Student: The target is a universal stress protein from Pseudomonadota.

Target sequence: MYQRILLAVDGSHASYLALHQAIEVSKATGAEVEALFVADCSDVTFDMVGTDSIAYATQVVEYGRDTLAEVGKRLDAAGVKYSIKLLEKTIAPGQISATIVAEANETATDLIVLGTHGRRGLKHLVLGSVAEGVVRKTNKPVLMVRSEVEE

Starting binder: PEIEILIFFRDPTSPEAREFMLELLDALLGIPPDPLPDPDEETRYESDGDTYTVNFAYIDDDDQRYLVFQIIRR

This is the structural model for those sequences.
Amino acid sequence: MYQRILLAVDGSHASYLALHQAIEVSKATGAEVEALFVADCSDVTFDMVGTDSIAYATQVVEYGRDTLAEVGKRLDAAGVKYSIKLLEKTIAPGQISATIVAEANETATDLIVLGTHGRRGLKHLVLGSVAEGVVRKTNKPVLMVRSEVEE
Amino acid sequence: PEIEILIFFRDPTSPEAREFMLELLDALLGIPPDPLPDPDEETRYESDGDTYTVNFAYIDDDDQRYLVFQIIRR
């Protein structure tokens, strides 16, 4: 029943934990995985001038490219059917979650997977802003992976 | 290290949504919970020497209702 998973990654430890769970679901269901990185450079507006803003945008895109290369290597090693996608721009400035949801809708995604940070627990559910935004904006199932915070 | 998996379903009342939910739980756990735990009640399961707990709750947020599963694996 699951045919397509959208895995949103940002290169964090939590996103690699989410990758592991996406691989497990893919192996059990036969679903293919799209790994998505959203490089939102458009929020740099008032103090970035000329070369500094170009250098920052280049670094964000290169980081996204490197992240997707590593994610792709792990998906390939696991024998998972996959694709990678780098988006260099959000739908609108600061709208990473909306961009993820739009990609899920356009690709007929069955499950959105992402990593998040926050305290463990269901009674006081604390999510990162991207994760919370995705949950609020989509009708699709969302799987999030958190790890205990290392202290 | 322990990991916490949270699974959100927006509209769990349809037969199709329930089937999707059960398939995902089976994929993650290998043996789906039977019976499903009561809301807001942790239930411990063992499979192949591993221990995991499942809890689920209905969470209301801004006039939206989610069924949320929490799975903690060791």
């Amino acid at each position: 029943m699951y045919q397509r998973i959208l895995l949103a990654v940002d290169g964090s430890h939590a996103s690699y934990l989410a990758l592991h769970q996406a691989i497990e679901v893919s192996k059990a269901t036969g679903a293919e995985v799209e790994a998505l990185f959203v490089a939102d450079c458009s929020d740099v507006t008032f103090d970035m001038v000329g070369t500094d803003s170009i250098a920052y945008a280049t670094q964000v895109v290169e980081y996204g490219r490197d992240t997707l290369a590593e994610v792709g290597k792990r998906l390939d090693a696991a024998g998972v059917k996959y694709s990678i996608k780098l988006l260099e721009k959000t739908i609108a400035p600061g709208q990473i979650s909306a961009t993820i949801v739009a990609e899920a809708n356009e690709t007929a995604t069955d499950l959105i997977v992402l990593g998040t940070h926050g305290r463990r627990g269901l009674k006081h559910l604390v999510l990162g802003s991207v994760a919370e935004g995705v949950v609020r904006k989509t009708n699709k199932p969302v799987l999030m992976v958190r790890s205990e915070v290392e202290e | 290290p322990e990991i916490e998996i949270l699974i959100f379903f927006r509209d769990p009342t349809s037969p199709e949504a329930r089937e999707f939910m059960l398939e995902l739980l089976d994929a993650l756990l290998g043996i789906p919970p039977d019976p499903l735990p009561d809301p807001d009640e942790e239930t411990r399961y063992e499979s192949d020497g591993d221990t995991y707990t499942v809890n689920f709750a209905y969470i209301d947020d801004d006039d939206q209702r989610y069924l949320v599963f929490q799975i903690i694996r060791r």

Tutor: Every structure and binding effect here is computed, so read each as a prediction rather than a measurement.

Student: The starting binder is our template. Its Phe20 lies against the target's Met1 and Tyr2. Does Phe20 to Tyr bring stronger predicted binding?

Tutor: No, it roughly matches the template, which we keep. Tyrosine makes the same contacts, so its hydroxyl seems to add little.

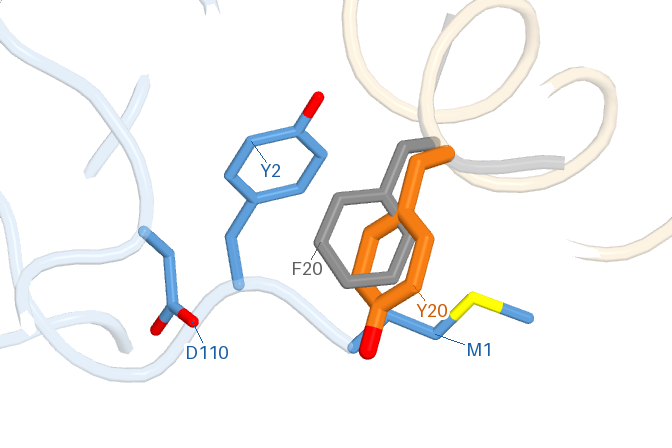
Phe20 to Tyr near the target's Met1, Tyr2 and Asp110, with old side chains gray, new ones orange and target residues blue. In every panel, a dashed line is a polar contact in that particular model; the text counts only contacts that most of the models share.

Student: Next come Leu6 to Ile, Ile7 to Arg and Arg73 to Lys. Leu6 pairs with the target's Met144 backbone, Ile7 touches its Leu143, and Arg73 bonds to its Gln21 and Glu24. Is affinity gained or lost?

Tutor: Predicted affinity falls sharply, and no reliable bound arrangement emerges. A charge against the target's greasy Leu143 is a plausible culprit, but no substitution is isolated.

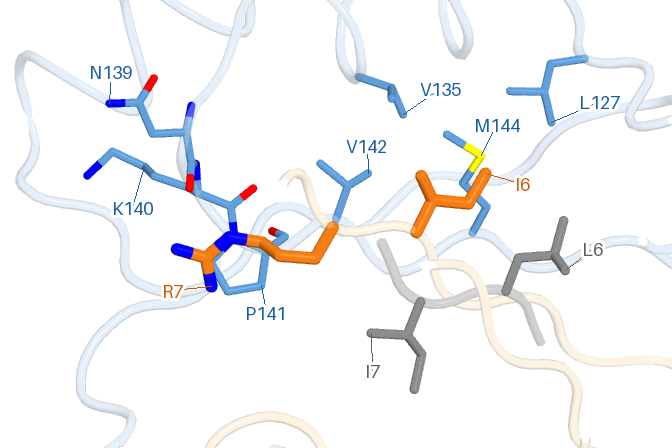
Leu6 to Ile and Ile7 to Arg, overlaid on the earlier pose, near the target's Pro141, Val142 and Met144.

Student: Helix residues Phe20 and Glu23 touch the target's Met1 and Tyr2, and Ile72 its Arg120. True or false: Phe20 to Tyr, Glu23 to Ser and Ile72 to Gln would favor binding.

Tutor: False; predicted binding is essentially unaffected. Ser23 only grazes the target's Tyr2 and Gln72 leaves its Arg120, so the old contacts look dispensable.

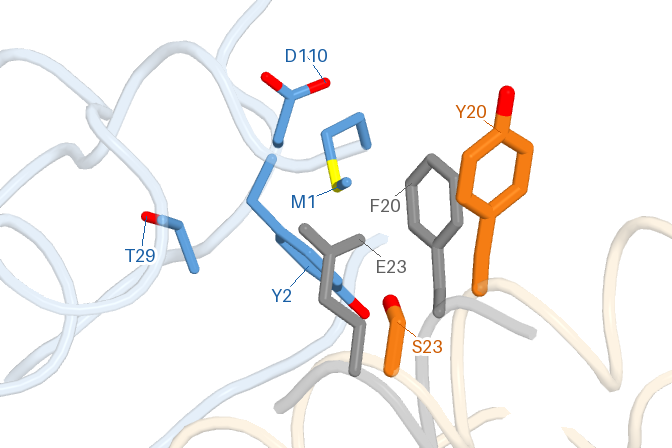
Phe20 to Tyr and Glu23 to Ser beside the target's Met1 and Tyr2.

Student: Ile5 rests on the target's Gln21 and Leu143, Arg10 hydrogen-bonds to its backbone at Val135, Arg136 and Thr138, and Asp34 has no lasting contact. Do Ile5 to Thr, Arg10 to Pro and Asp34 to Arg strengthen binding?

Tutor: No, the prediction stays level. Thr5 hydrogen-bonds to the target's Gln21, and Pro10 settles against its Asn139 and Lys140, perhaps offsetting the lost arginine bonds.

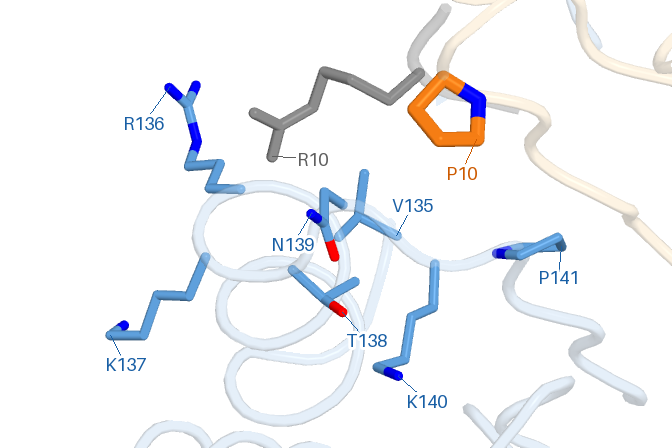
Arg10 to Pro beside the target's stretch from Val135 to Pro141.

Student: Gln70, on the fourth strand, touches the target's Leu122. Does Gln70 to Met gain or lose affinity?

Tutor: It gains predicted affinity and becomes the template. Met70 covers the target's Gly121 as well as Leu122, while binder Leu6 and Phe8 reach its Leu125 and Leu127, respectively. A closer fit along this loop may explain the gain.

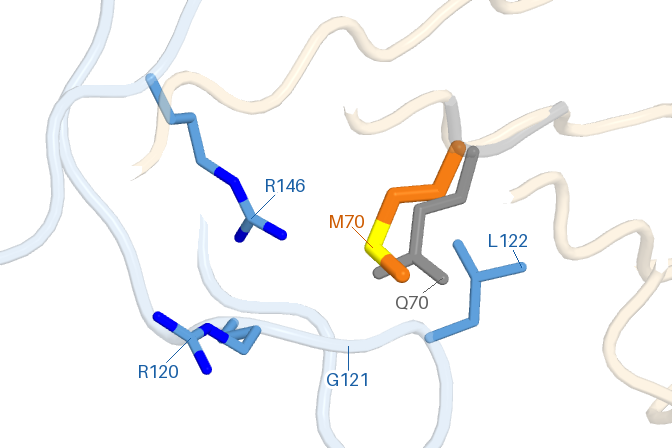
Gln70 to Met near the target's Gly121 and Leu122.

Student: Glu4 touches the target's Arg120 and salt-bridges its Arg146, Met21 grazes its Tyr2, and Val68 meets its Leu122. True or false: Glu4 to Trp, Met21 to Asp and Val68 to Leu would favor binding.

Tutor: False; they are predicted to disfavor it. Trp4 keeps only the backbone bond to the target's Arg146, and Leu68 leaves its Leu122. The missing salt bridge may matter, though the blame could be shared.

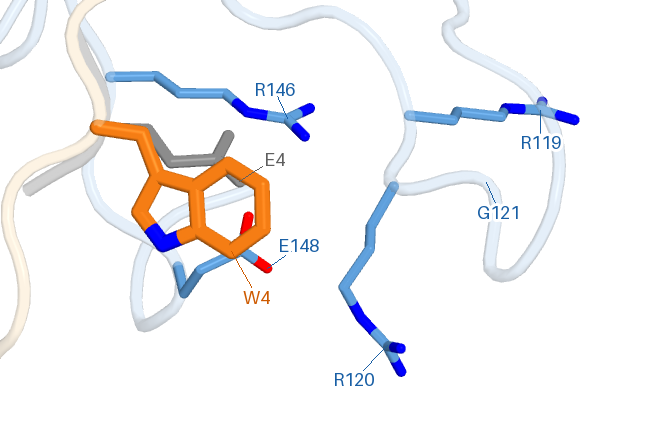
Glu4 to Trp near the target's Arg120 and Arg146.

Student: What about Pro1 to Ser, Leu6 to Ile and Phe8 to Val? Pro1 has no steady partner, Leu6 touches the target's Leu125 and Arg146, and Phe8 its Leu125, Leu127, Val135 and Met144. Is binding stronger?

Tutor: Yes, stronger binding is predicted, and this becomes the template. Ile6 adds packing against the target's Met144, while Val8 retains its Val135 and Met144. Beta-branched residues favor strands and might steady this one, but none earns individual credit. Ile6 alone now looks unlikely to explain the earlier sharp fall.

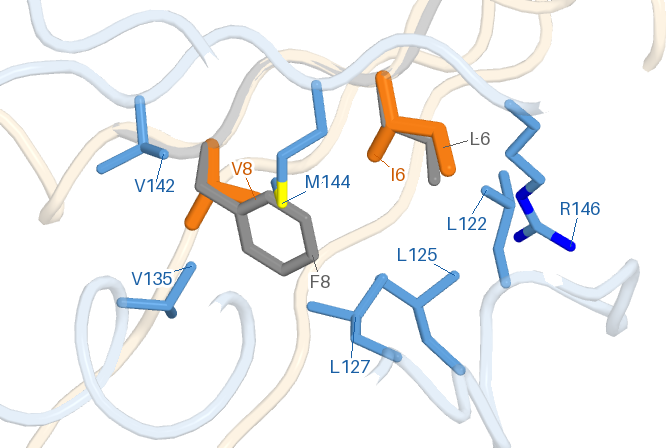
Leu6 to Ile and Phe8 to Val near the target's Val135, Val142 and Met144.

Student: Ile6 contacts the target's Leu125, Met144 and Arg146, Arg10 its backbone at Arg136 and Thr138, and Leu24 its Tyr2, Val25 and Leu111. Do Ile6 to Leu, Arg10 to Pro and Leu24 to Ala gain or lose affinity?

Tutor: They lose a great deal in the prediction. Ala24 makes no lasting contact, and the binder's helix lets go of the target's Met1. Leu6 and Pro10 were tolerated before, so I suspect the gap left by alanine.

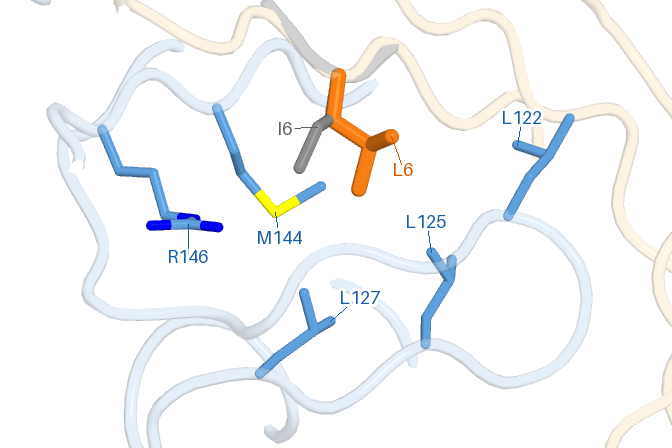
Ile6 to Leu near the target's Leu125, Met144 and Arg146.

Student: True or false: Leu24 to Trp alone, at that same patch of the target, would favor binding.

Tutor: False; modelled binding is far weaker. Trp24 meets the target's Leu143 instead of leucine's partners, and binder Phe20 loses its backbone bond to the target's Tyr2. The large ring probably cannot fit without shifting the helix.

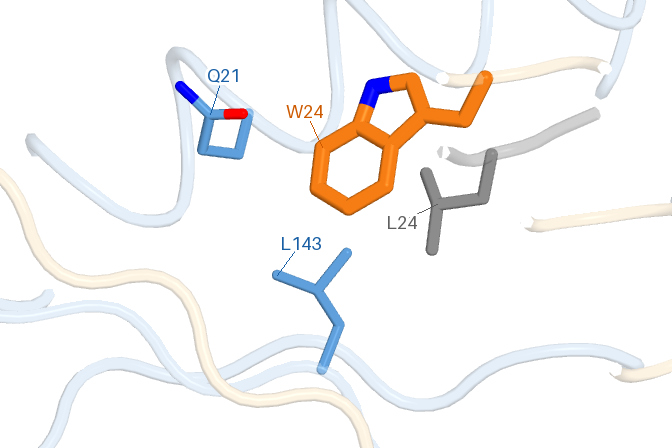
Leu24 to Trp near the target's Gln21 and Leu143, with the old binder overlaid on the new pose.

Student: Arg10 bonds to the target's backbone at Arg136 and Thr138 and touches its Asn139. Does Arg10 to Glu strengthen binding?

Tutor: No, predicted binding weakens greatly. Glu10 bonds to the target's Asn139 backbone instead, and several of the binder's helix contacts rearrange. Proline was tolerated in one combination, so losing arginine is an incomplete explanation; a negative charge may sit poorly near backbone carbonyls.

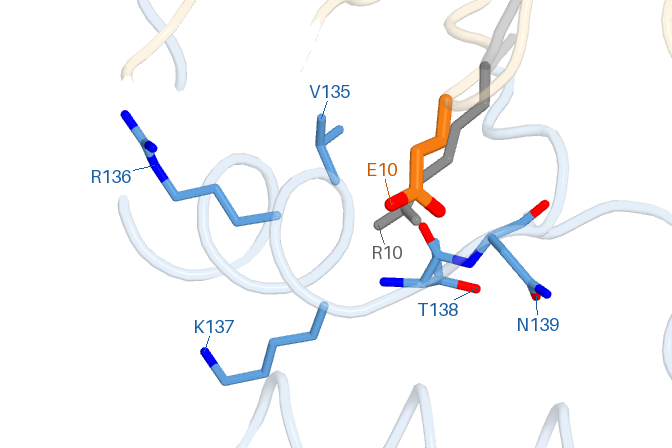
Arg10 to Glu beside the target's Arg136, Thr138 and Asn139.

Student: Asn55, on the third strand, rests on the target's Leu122. Does Asn55 to Leu gain or lose affinity?

Tutor: Neither; predicted affinity is conserved, and the template stays. Leu55 only brushes the target's Leu122, so the added hydrophobic surface seems largely unused.

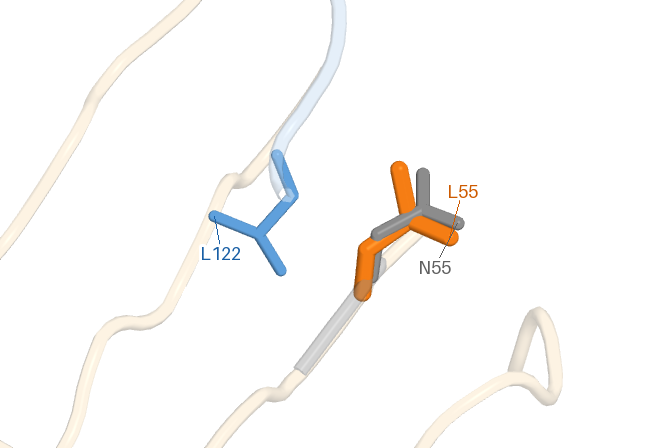
Asn55 to Leu beside the target's Leu122.

Student: Ile5 touches the target's Gln21 and Leu143, Glu23 its Met1 and Tyr2, and Leu24 its Tyr2, Val25 and Leu111. True or false: Ile5 to Trp, Glu23 to Pro and Leu24 to Phe would favor binding.

Tutor: False; the prediction is much worse. Trp5 keeps isoleucine's partners, but Pro23 loses contact and Phe24 misses the target's Tyr2 and Leu111. Proline may distort the helix, and the ring at 24 may fit badly.

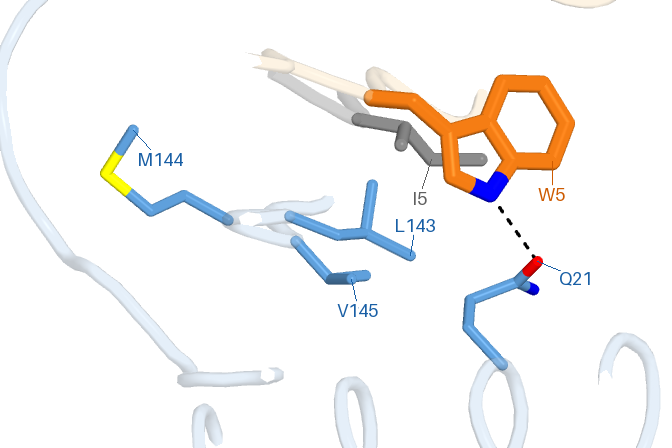
Ile5 to Trp near the target's Gln21 and Leu143.

Student: Thr53 and Asp62 have no steady contacts in the template, and Met70 touches the target's Leu122. Do Thr53 to Asp, Asp62 to Glu and Met70 to Asp strengthen binding?

Tutor: Yes, predicted binding improves, making this the template. The contacts don't explain it: Asp53 and Glu62 have no steady partners, and Asp70 just skims the target's Leu122. Longer-range attraction to the target's arginines is possible, and position 70 apparently need not be hydrophobic.

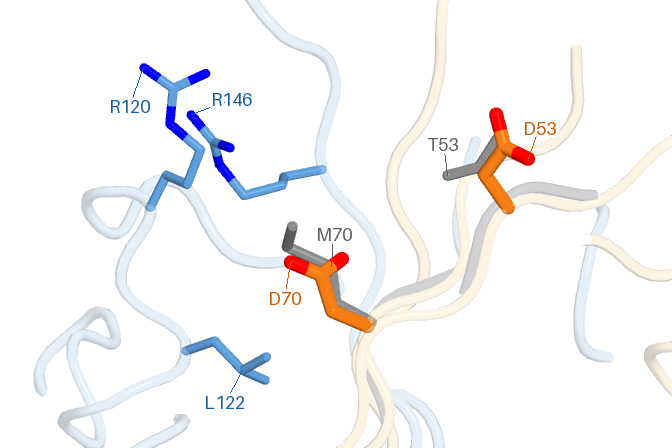
Met70 to Asp and Thr53 to Asp near the target's Arg120, Leu122 and Arg146.

Student: Glu4 salt-bridges the target's Arg146 but lies near its like-charged Glu148. Does Glu4 to Asp gain or lose affinity?

Tutor: Neither; computed affinity holds, and we keep Glu4. Asp4 bridges to the target's Arg120 as well as Arg146, so either acid seems suitable.

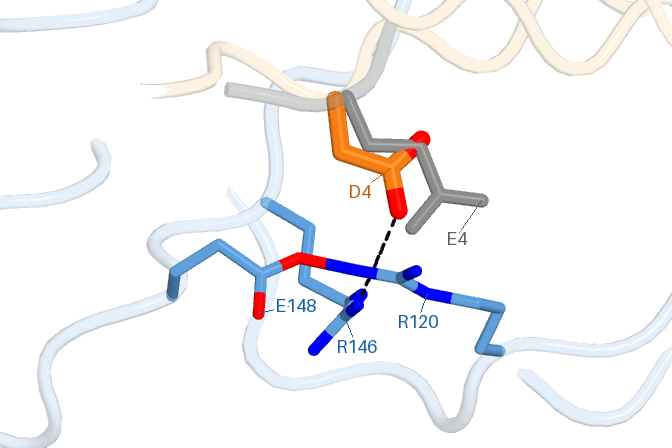
Glu4 to Asp among the target's Arg120, Arg146 and Glu148.

Student: Glu4 has that salt bridge, Phe56 no steady contact, and Asp70 a faint one with the target's Leu122. True or false: Glu4 to Gln, Phe56 to Asn and Asp70 to Thr would favor binding.

Tutor: False; predicted binding drops. Gln4 hydrogen-bonds to the target's Arg146 without the charge pairing, and Thr70 still only skims its Leu122. Losing negative charge could be responsible, as could removing Phe56 from the binder's sheet.

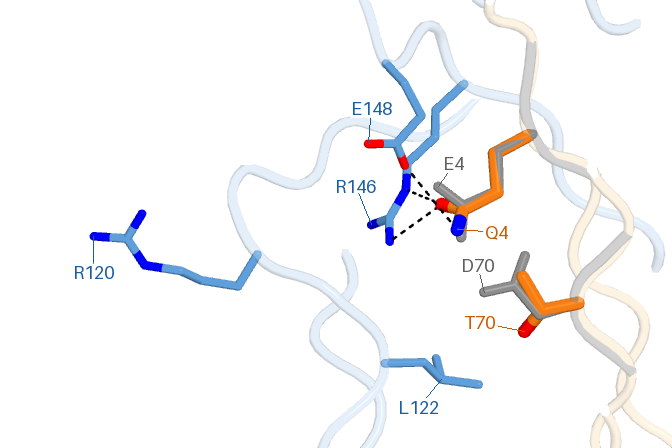
Glu4 to Gln and Asp70 to Thr near the target's Arg120, Leu122 and Arg146.

Student: Leu24 fills its usual patch, Tyr66 rests on the target's Leu125 and Val135, and Asp70 grazes its Leu122. Do Leu24 to Glu, Tyr66 to Trp and Asp70 to Ile strengthen binding?

Tutor: No, it is predicted to weaken sharply. Trp66 trades the target's Leu125 for Arg136, and Ile70 sits against its Leu122. Glu24 hydrogen-bonds to the target's Tyr2 but abandons its Val25 and Leu111, and binder Phe20 loses its usual partners. A charge in that hydrophobic patch is the likeliest cause.

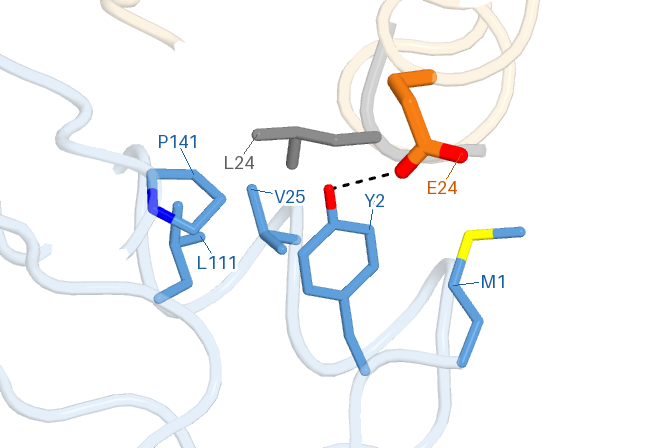
Leu24 to Glu near the target's Tyr2, Val25 and Leu111.

Student: Val8 touches the target's Val135 and Met144. Does Val8 to Tyr gain or lose affinity?

Tutor: Neither; the prediction is about even, so Val8 stays. Tyr8 also reaches the target's Leu125 and Leu127, as phenylalanine did. Size seems secondary here, perhaps because each residue keeps the backbone bond to the target's Val142.

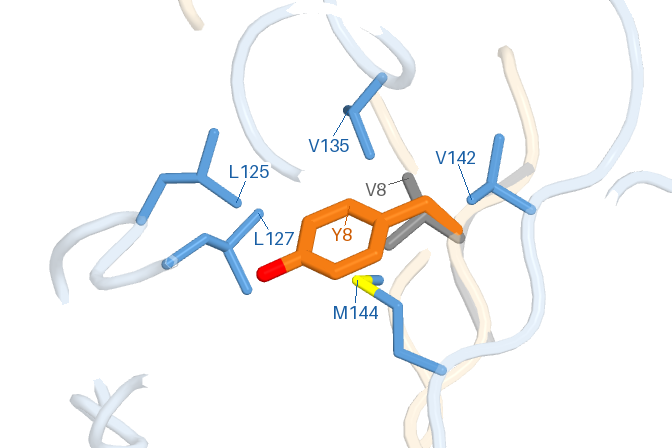
Val8 to Tyr near the target's Leu125, Leu127, Val135 and Met144.

Student: Glu4 pairs with the target's Arg146, Phe9 lies on its Pro141, and Ile59 on its His124. True or false: Glu4 to Trp, Phe9 to Ile and Ile59 to Glu would favor binding.

Tutor: False; they strongly disfavor it in the prediction. Trp4 lies against the target's Arg120, Arg146 and Glu148 but forms no salt bridge. Ile9 hardly reaches the target's Pro141, and Glu59 leaves its His124. These losses may add up.

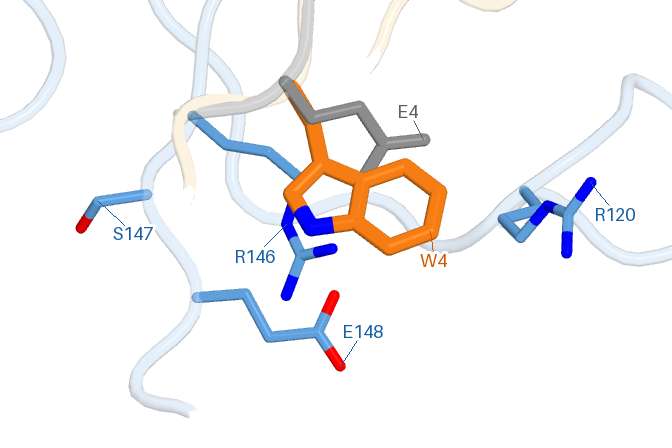
Glu4 to Trp near the target's Arg120, Arg146 and Glu148.

Student: Glu23 touches the target's Met1 and Tyr2 and hydrogen-bonds to the Met1 backbone. Does Glu23 to Ile strengthen binding?

Tutor: No, predicted binding matches the template. Ile23 keeps the packing without the hydrogen bond, which appears to contribute little.

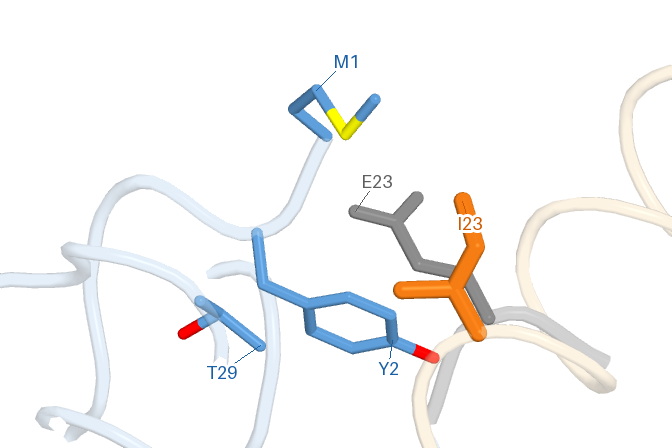
Glu23 to Ile beside the target's Met1 and Tyr2.

Student: Which design is best overall?

Tutor: The template carrying Ser1, Ile6, Val8, Asp53, Glu62 and Asp70, which is predicted to bind far better than the starting binder.

Final sequence: SEIEIIIVFRDPTSPEAREFMLELLDALLGIPPDPLPDPDEETRYESDGDTYDVNFAYIDDEDQRYLVFDIIRR

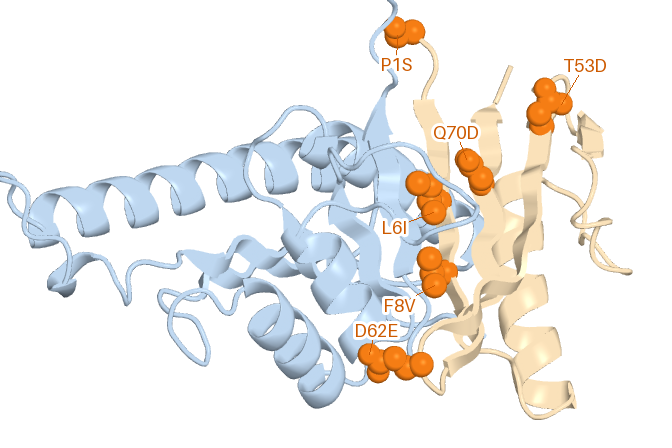
The final complex, with the target pale blue, the binder pale orange and side chains that differ from the start as orange spheres.

Student: What does this target want from a binder?

Tutor: The predictions favor a strand whose positions 4, 6 and 8 pair with the target's backbone at Arg146, Met144 and Val142. They favor an acid at 4, hydrophobic residues at 6 and 7, and valine or an aromatic at 8. Phe9 on the target's Pro141 and Arg10 beside its Asn139 complete that strand's contacts.

On the binder's helix, they favor an aromatic at 20 and leucine at 24, against the target's Tyr2, Val25 and Leu111. Every design replacing Leu24, whether with something smaller, bulkier or charged, is predicted to bind far worse. Positions 23 and 55 are more forgiving, and extra acids on the sheet may help.

The clearest things to avoid are tryptophan at 24 and glutamate at 10, each heavily penalized alone. Arginine at 7, proline at 23 and an uncharged residue at 4 are also suspect, though only from combined substitutions.